The target is the acyl-CoA-binding protein of Deinococcus.

Target sequence: MTSDIQAAFVRAQQDAQTLSKKPSNDVMLRLYALYKQGSGGDAGTERPGGFDFVGAAKYDAWDALRGKSTEDAQREYIELVRSLQAGS

Starting minibinder: SMSEAERLKRRLREHLAALREDPSEENMEELKNLMIEIFFYLEERSEELAKRFAEILKEAGKDDLEALFKLEEELEEVIEEIEEAEEAAQ

A model of the two together, with the target as the first chain:
């Protein structure tokens, strides 16, 4: 049986794809990070190096959430998407 | 009129030129922020092109700015392909 939070998390992922206004880079990275933390937990230990700017930014955003439970990350993801829908 | 893809390509050229002239931390950070902006622009429109853009950056050497500058044309090509994809979908 899927929990109410899990169902809402899946729906928020779908809703994030239909936002009428593009969020800032920081918000996009936070959405990515919360999705990763909520789906699979903490980031690994290897940070991308060199000029892999995108990979490093994604890793750093995800790693900043280290220790946050998957459920808490899912709740924060849902809340963020809902706030973006309300503010767009 | 200038499309967003054309604006991003122009900004990419300008930031790479600025970095070549002055390889300061500030200019590196500005280039980083632009690369992130381009990635999300592409990802919203084509996951495939966004993935290619990110892969090109991963292939740049870690200690050689000239390797990064040599990638400019490949990066611009990916951005240009999004315009073609959008026009075909219109």
């Amino acid at each position: 049986m899927t929990s109410d939070i899990q169902a809402a998390f899946v729906r928020a992922q779908q809703d994030a794809q239909t936002l009428s206004k593009k969020p800032s880079n920081d918000v996009m990275l936070r959405l990515y990070a919360l999705y990763k933390q909520g789906s699979g937990g903490d980031a690994g230990t290897e940070r991308p190096g060199g000029f892999d700017f995108v990979g490093a930014a994604k890793y750093d955003a995800w790693d900043a959430l280290r220790g946050k439970s998957t459920e808490d990350a899912q709740r924060e993801y849902i809340e963020l998407v809902r706030s973006l829908q309300a503010g767009s | 009129s200038m499309s967003e893809a054309e604006r991003l390509k122009r900004r990419l050229r300008e930031h790479l030129a600025a970095l070549r002239e002055d390889p300061s931390e500030e200019n590196m950070e500005e280039l980083k922020n632009l690369m992130i902006e381009i990635f999300f622009y592409l990802e919203e429109r084509s996951e495939e092109l966004a993935k290619r853009f990110a892969e090109i950056l991963k292939e740049a050497g870690k200690d050689d700015l000239e390797a990064l500058f040599k990638l400019e044309e490949e990066l611009e090509e990916v951005i240009e392909e999004i315009e073609e994809a959008e026009e075909a979908a219109q």

The structures and binding effects described here all come from computational prediction, not from measurement.

## Variant 1

F39Q+F40L+E44R+L57I replaces two aromatics on binder helix 2: Phe39, which rests on target Val54 and Lys58, and Phe40, which covers target Met28 and Leu29. Binder Glu44 and Leu57 only graze the target. The variant ranks far worse than the start, which remains the template. No reliable binding mode emerges; losing both rings is a plausible cause, but the four changes cannot be separated.

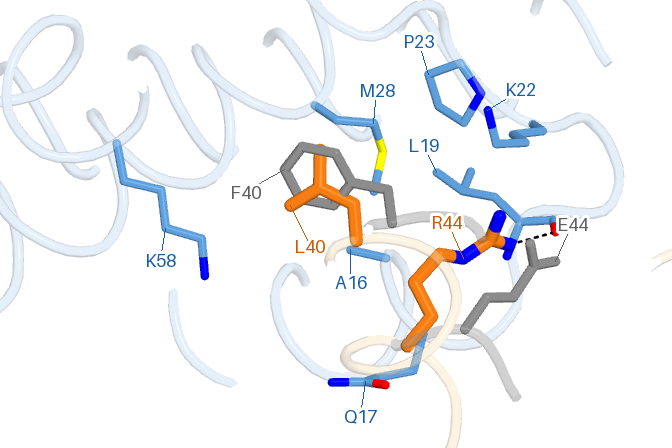
F40L and E44R, with old side chains in gray, new ones in orange, and target residues, including Lys22, Met28 and Lys58, in blue. In every panel, a dashed line is a polar contact in that particular model; the description keeps to bonds found in a majority of the models.

## Variant 2

K58L changes the helix 3 lysine that lies against target Asp52. Predicted affinity decreases sharply. The leucine still reaches Asp52, so contact alone seems insufficient: a carboxylate probably favors a positive neighbor over a hydrocarbon.

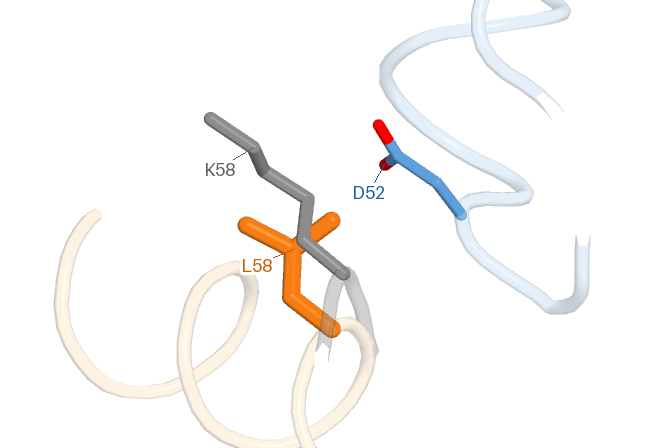
K58L beside target Asp52.

## Variant 3

In I36R+E43Q, binder Ile36 starts out against target Asn25 and Ala57, while Glu43 has no consistent partner. The pair is predicted to destabilize the complex severely. The binder's placement becomes uncertain, perhaps because a long, charged arginine fits poorly where a compact hydrophobe sat.

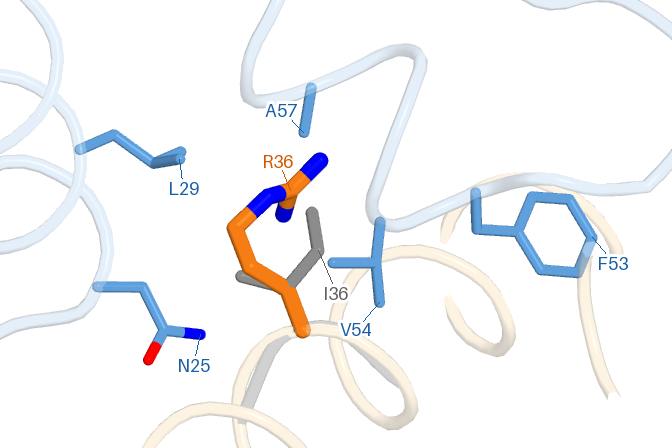
I36R, with the variant superimposed on the template's pose, near target Asn25, Leu29 and Ala57.

## Variant 4

A54V enlarges a helix 3 alanine that just brushes target Asp52. The modelled interaction gets stronger, and this variant becomes the template. Binder Val54 now meets the target's own Val54, suggesting that the added methyl groups extend the hydrophobic interface. Elsewhere, binder Lys62 settles against target Gly50, and binder Met28 leaves target Phe51.

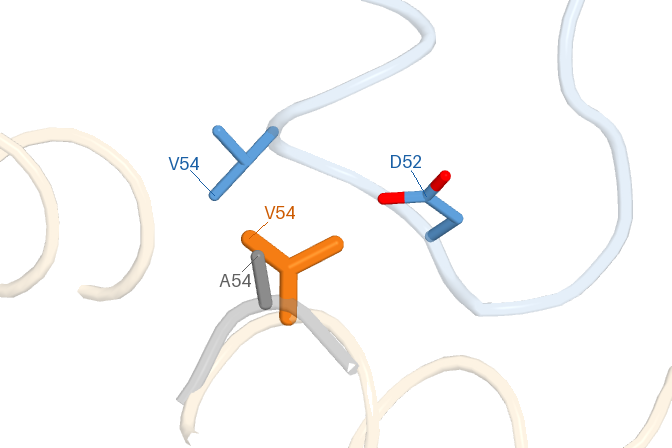
A54V with target Asp52 and Val54.

## Variant 5

E37R+D63Y replaces two peripheral binder acids: Glu37 skims target Lys22 and Asn25, and Asp63 skims target Phe51. This ranks worse than the template. Arg37 brings a positive charge near target Lys22, Tyr63 finds no lasting contact, and the main-chain hydrogen bond from binder Gly61 to target Phe51 disappears. Repulsion, a disturbed loop or both could be responsible.

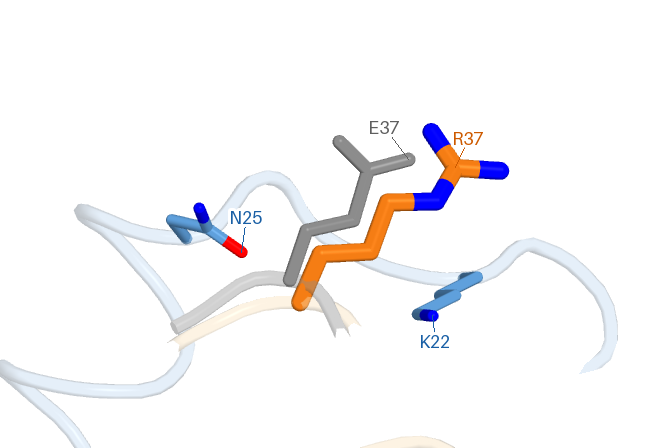
E37R with target Lys22 and Asn25.

## Variant 6

K62S+E74A shortens binder Lys62, a loop residue lying on target Gly50, and Glu74, which has no regular target contact. Predicted affinity is essentially unchanged, so the template stays. Ser62 only grazes target Gly50 and Phe51, which suggests that the lysine's contact is worth little.

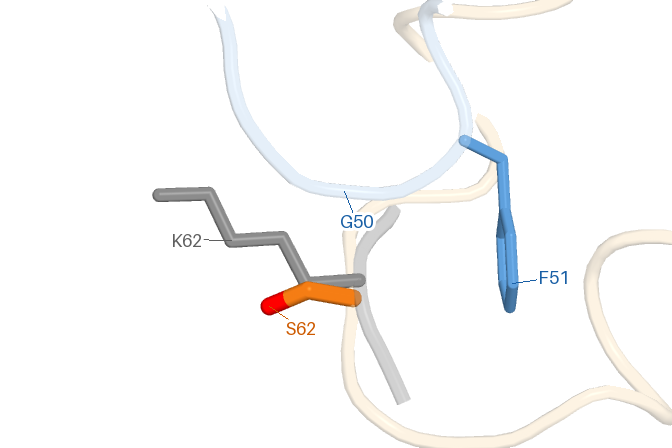
K62S near target Gly50 and Phe51.

## Variant 7

N33S+K58M+G61K+L68A spans much of the interface. Binder Asn33 makes a backbone-mediated hydrogen bond with target Asn25, Lys58 meets target Asp52, Gly61 pairs its main chain with target Phe51, and Leu68 touches target Phe51 and Phe53. The modelled interaction gets much weaker. There is no trustworthy arrangement to inspect; the lost lysine is a suspect, given K58L, but any of the four may contribute.

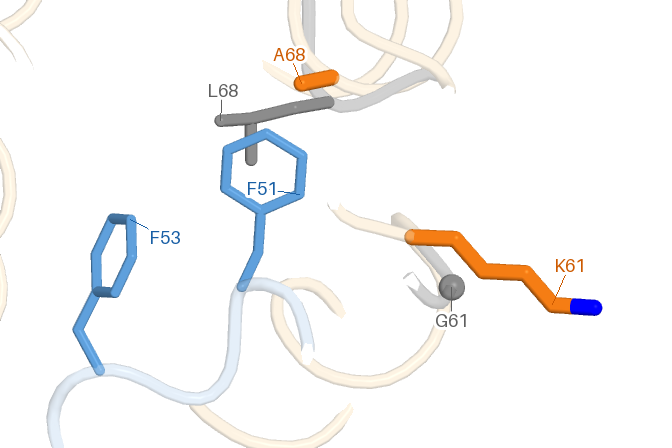
L68A and G61K with target Phe51 and Phe53.

## Variant 8

K32R keeps the charge of a binder lysine that lies against target Phe53. It is predicted to destabilize the complex. Arg32 still touches that ring, and binder Leu57 joins it, but the arginine sits close to target Arg47. Repulsion between them probably outweighs the added packing.

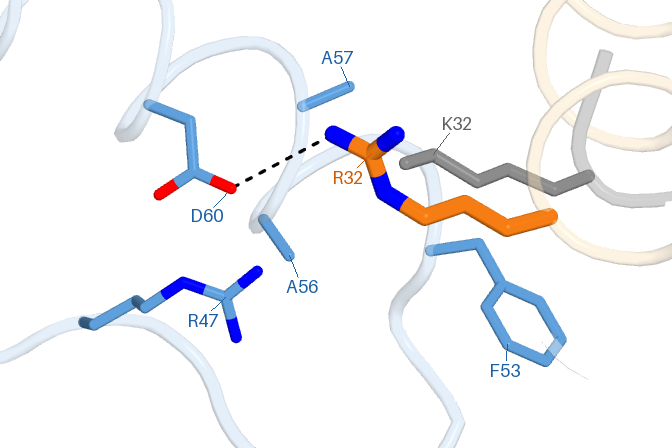
K32R among target Arg47, Phe53 and Asp60.

## Variant 9

L75F+E77A alters two residues on binder helix 4, neither in sustained contact with the target. Predicted affinity increases, and both changes enter the template. The new side chains do not engage the target either, although binder Leu57 now rests on target Phe53 and Val54. The helices may settle differently, but direct contacts do not explain the gain.

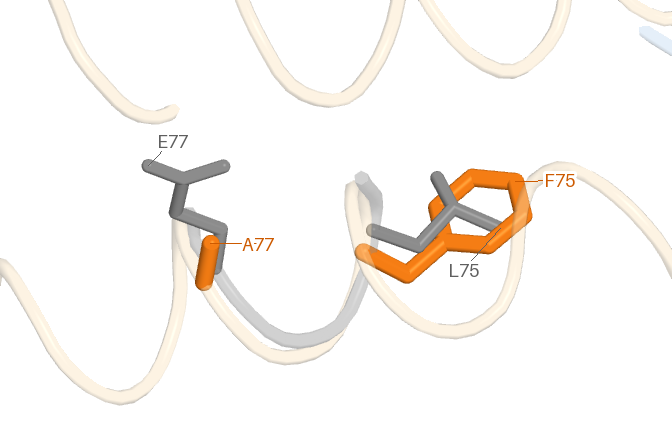
L75F and E77A, with no target residue near enough to draw.

## Variant 10

K62S, now alone, removes the binder lysine beside target Gly50. The ranking hardly moves, and the template is kept. Ser62 again brushes target Gly50 and Phe51, while binder Leu68 picks up target Phe53. This lysine appears dispensable.

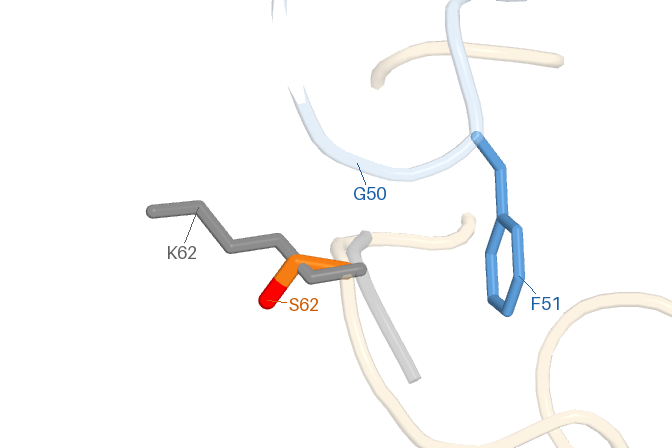
K62S alongside target Gly50 and Phe51.

## Variant 11

M35S+F39N+K62S+L71A trims four binder side chains: Met35 on target Phe53, Phe39 on target Val54, Lys62 on target Gly50, and Leu71, which has no steady target partner. Together they are predicted to stabilize the complex, and all four are carried forward.

Ser35 and Asn39 keep their predecessors' partners, while Ser62 makes only glancing contact. Binder Ile36 gains target Leu29, and target Lys58 now has binder Phe40 against it and a salt bridge to binder Glu43. Binder Leu57 lets go of target Val54, and binder Ala60 of target Phe51. Smaller side chains may let helix 2 seat better, though no single change can take the credit.

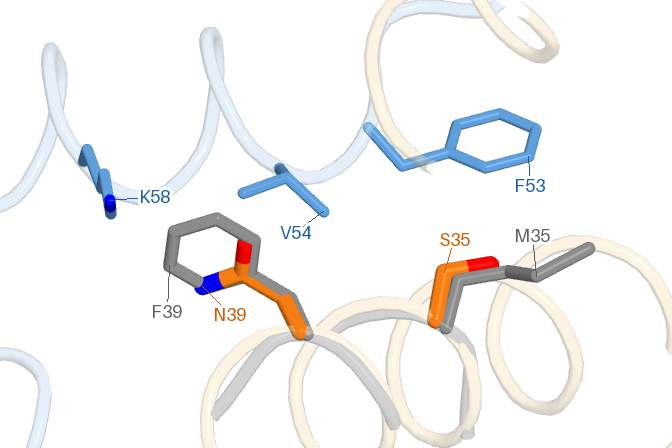
F39N and M35S with target Phe53, Val54 and Lys58.

## Variant 12

N39K+L57Q+S62A+D64M changes binder Asn39, on target Val54, and Leu57, on target Phe53, along with two loop residues at the fringe of target Phe51. Predicted affinity decreases steeply. No convincing complex forms in the model. Glutamine may be too polar beside Phe53, and binder Lys39 might repel target Lys58, but both ideas are conjecture.

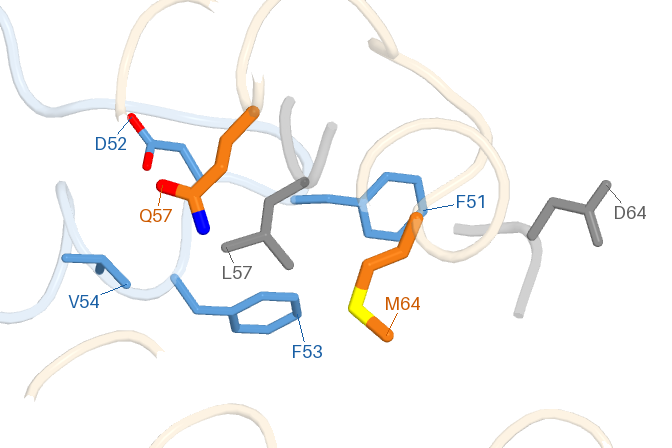
L57Q and D64M near target Phe51, Asp52, Phe53 and Val54.

## Variant 13

L31E+K32M+S35I+F40I replaces three binder residues surrounding target Phe53, plus the ring that spans target Met28, Leu29 and Lys58. The result ranks far worse. Its docking is too uncertain to read, but a carboxylate beside Phe53 would likely be costly to bury, and isoleucine may not cover what binder Phe40 does.

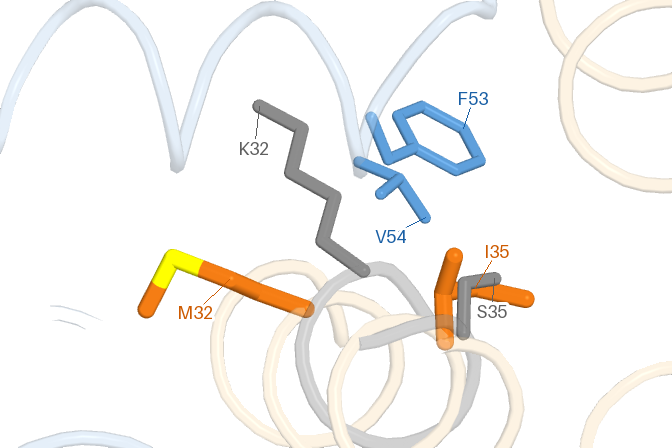
K32M and S35I, with the variant overlaid on the template's pose, beside target Phe53 and Val54.

## Variant 14

F40M+S62Q exchanges binder Phe40, on target Met28, Leu29 and Lys58, and Ser62, which lightly touches target Gly50 and Phe51. The modelled interaction gets far weaker, with no dependable placement. Since binder position 62 accepts both lysine and serine, the lost ring is the likelier cause: flexible methionine lacks its broad, flat surface. Neither change is tested alone, however.

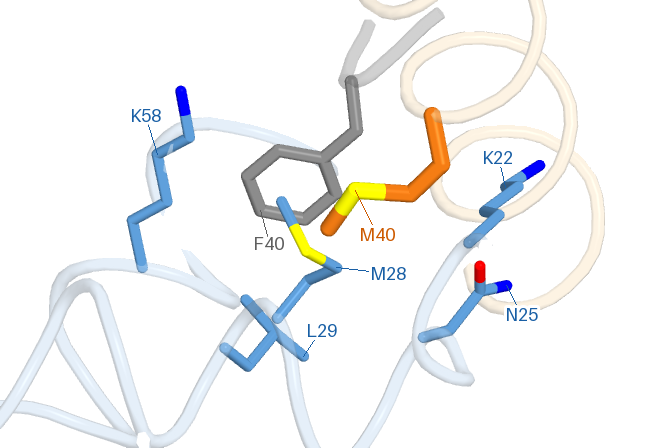
F40M amid target Met28, Leu29 and Lys58.

## Variant 15

With S35G+E37Q+G61F+L68A, the binder residues concerned are Ser35 on target Phe53, Glu37 at the edge of target Asn25, Gly61 bonded to the backbone of target Phe51, and Leu68 on both target rings. This variant ranks much worse.

Phe61 reaches target Phe53, but binder Met28 and Leu31 lose that ring, and Ile36 loses target Leu29. Ala68 falls out of contact, while Gly35 and Gln37 merely skim target Val54 and Asn25, respectively. The new phenylalanine may displace the existing packing, and glycine may also loosen helix 2.

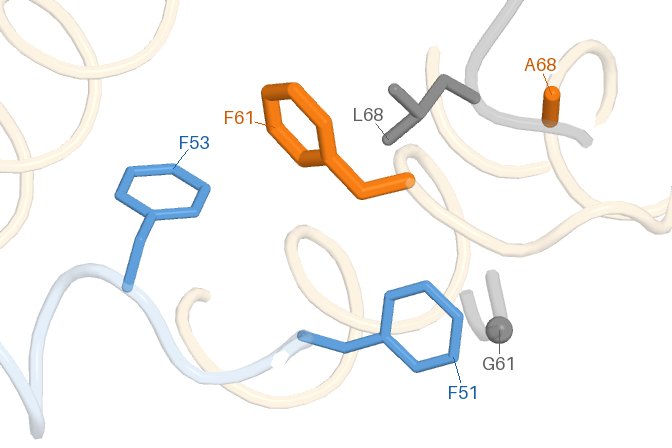
G61F and L68A, with the old binder superimposed on the new pose, near target Phe51 and Phe53.

## Variant 16

K32L+E43L+K58H+D64M replaces four charged binder residues. Lys32 lies on target Phe53, Glu43 forms the salt bridge to target Lys58, the binder's Lys58 meets target Asp52, and Asp64 grazes target Phe51. The set is predicted to destabilize the complex greatly. The new contacts cannot be assigned, though giving up two complementary charge pairings is a reasonable explanation.

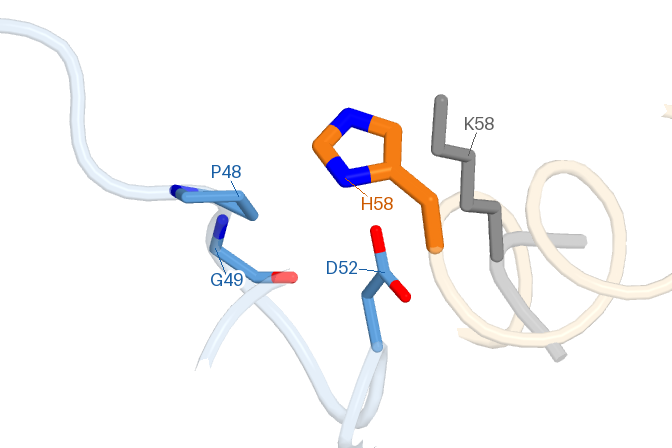
K58H near target Pro48, Gly49 and Asp52.

## Variant 17

K58G removes the binder side chain that rests against target Asp52. Predicted affinity decreases by a large margin. Gly58 scarcely reaches Asp52, and binder Gly61 loses its backbone hydrogen bond to target Phe51. As with leucine, the missing positive charge probably matters, and glycine may additionally fray helix 3 ahead of the loop.

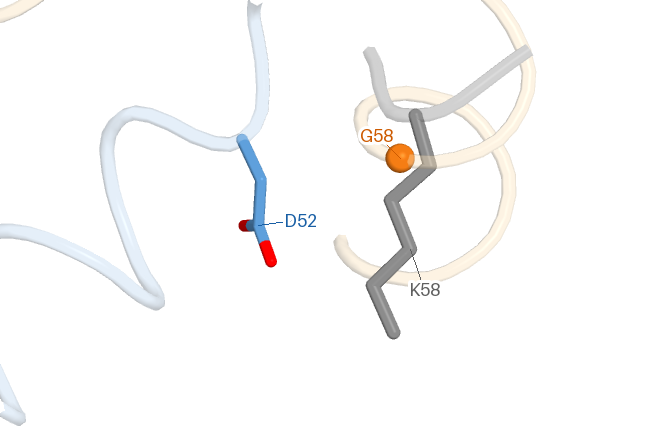
K58G beside target Asp52.

## What the target wants

The best design is variant 11, which ranks far better than the start and has a confidently predicted interface. It carries M35S+F39N+A54V+K62S+L71A+L75F+E77A.

Final sequence: SMSEAERLKRRLREHLAALREDPSEENMEELKNLSIEINFYLEERSEELAKRFVEILKEAGSDDLEALFKAEEEFEAVIEEIEEAEEAAQ

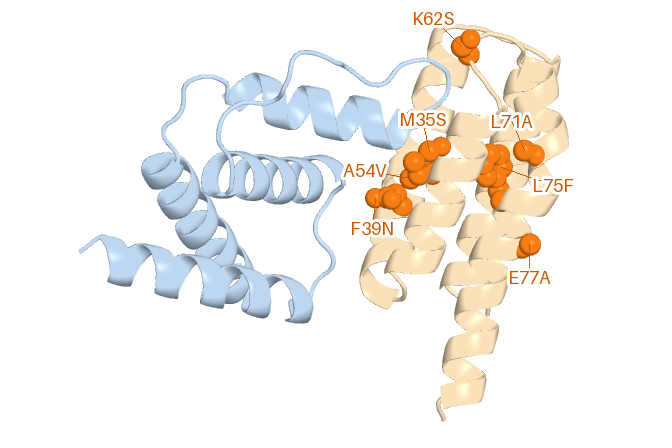
The final complex, with the target pale blue, the binder pale orange, and side chains that differ from the start as orange spheres.

The predictions favor a largely nonpolar cradle for the target's Phe51 and Phe53. Binder Met28, Leu31, Lys32, Ser35, Leu57 and Leu68 surround Phe53, while Leu65 and Leu68 cover Phe51 and Gly61 hydrogen-bonds to its backbone. Nearby, valine is preferred to alanine at binder position 54, facing target Val54.

Along binder helix 2, the favored arrangement has hydrophobic Ile36 against target Asn25, Leu29 and Ala57, aromatic Phe40 across target Met28, Leu29 and Lys58, and Asn33 hydrogen-bonded to target Asn25. Small polar residues are accommodated at binder positions 35 and 39. The evidence for these positions comes from combined changes, as does the apparently indirect benefit of L75F+E77A.

The models also favor complementary charges, with binder Lys58 beside target Asp52 and binder Glu43 paired with target Lys58, whereas the lysine at binder position 62 is optional. Single changes argue against leucine or glycine at binder position 58, and against arginine at 32, near target Arg47. Less directly, the predictions discourage a positive charge near target Lys22, charged residues at binder positions 31 and 36, a bulky replacement for binder Gly61, and the loss of binder Phe40 or Leu68.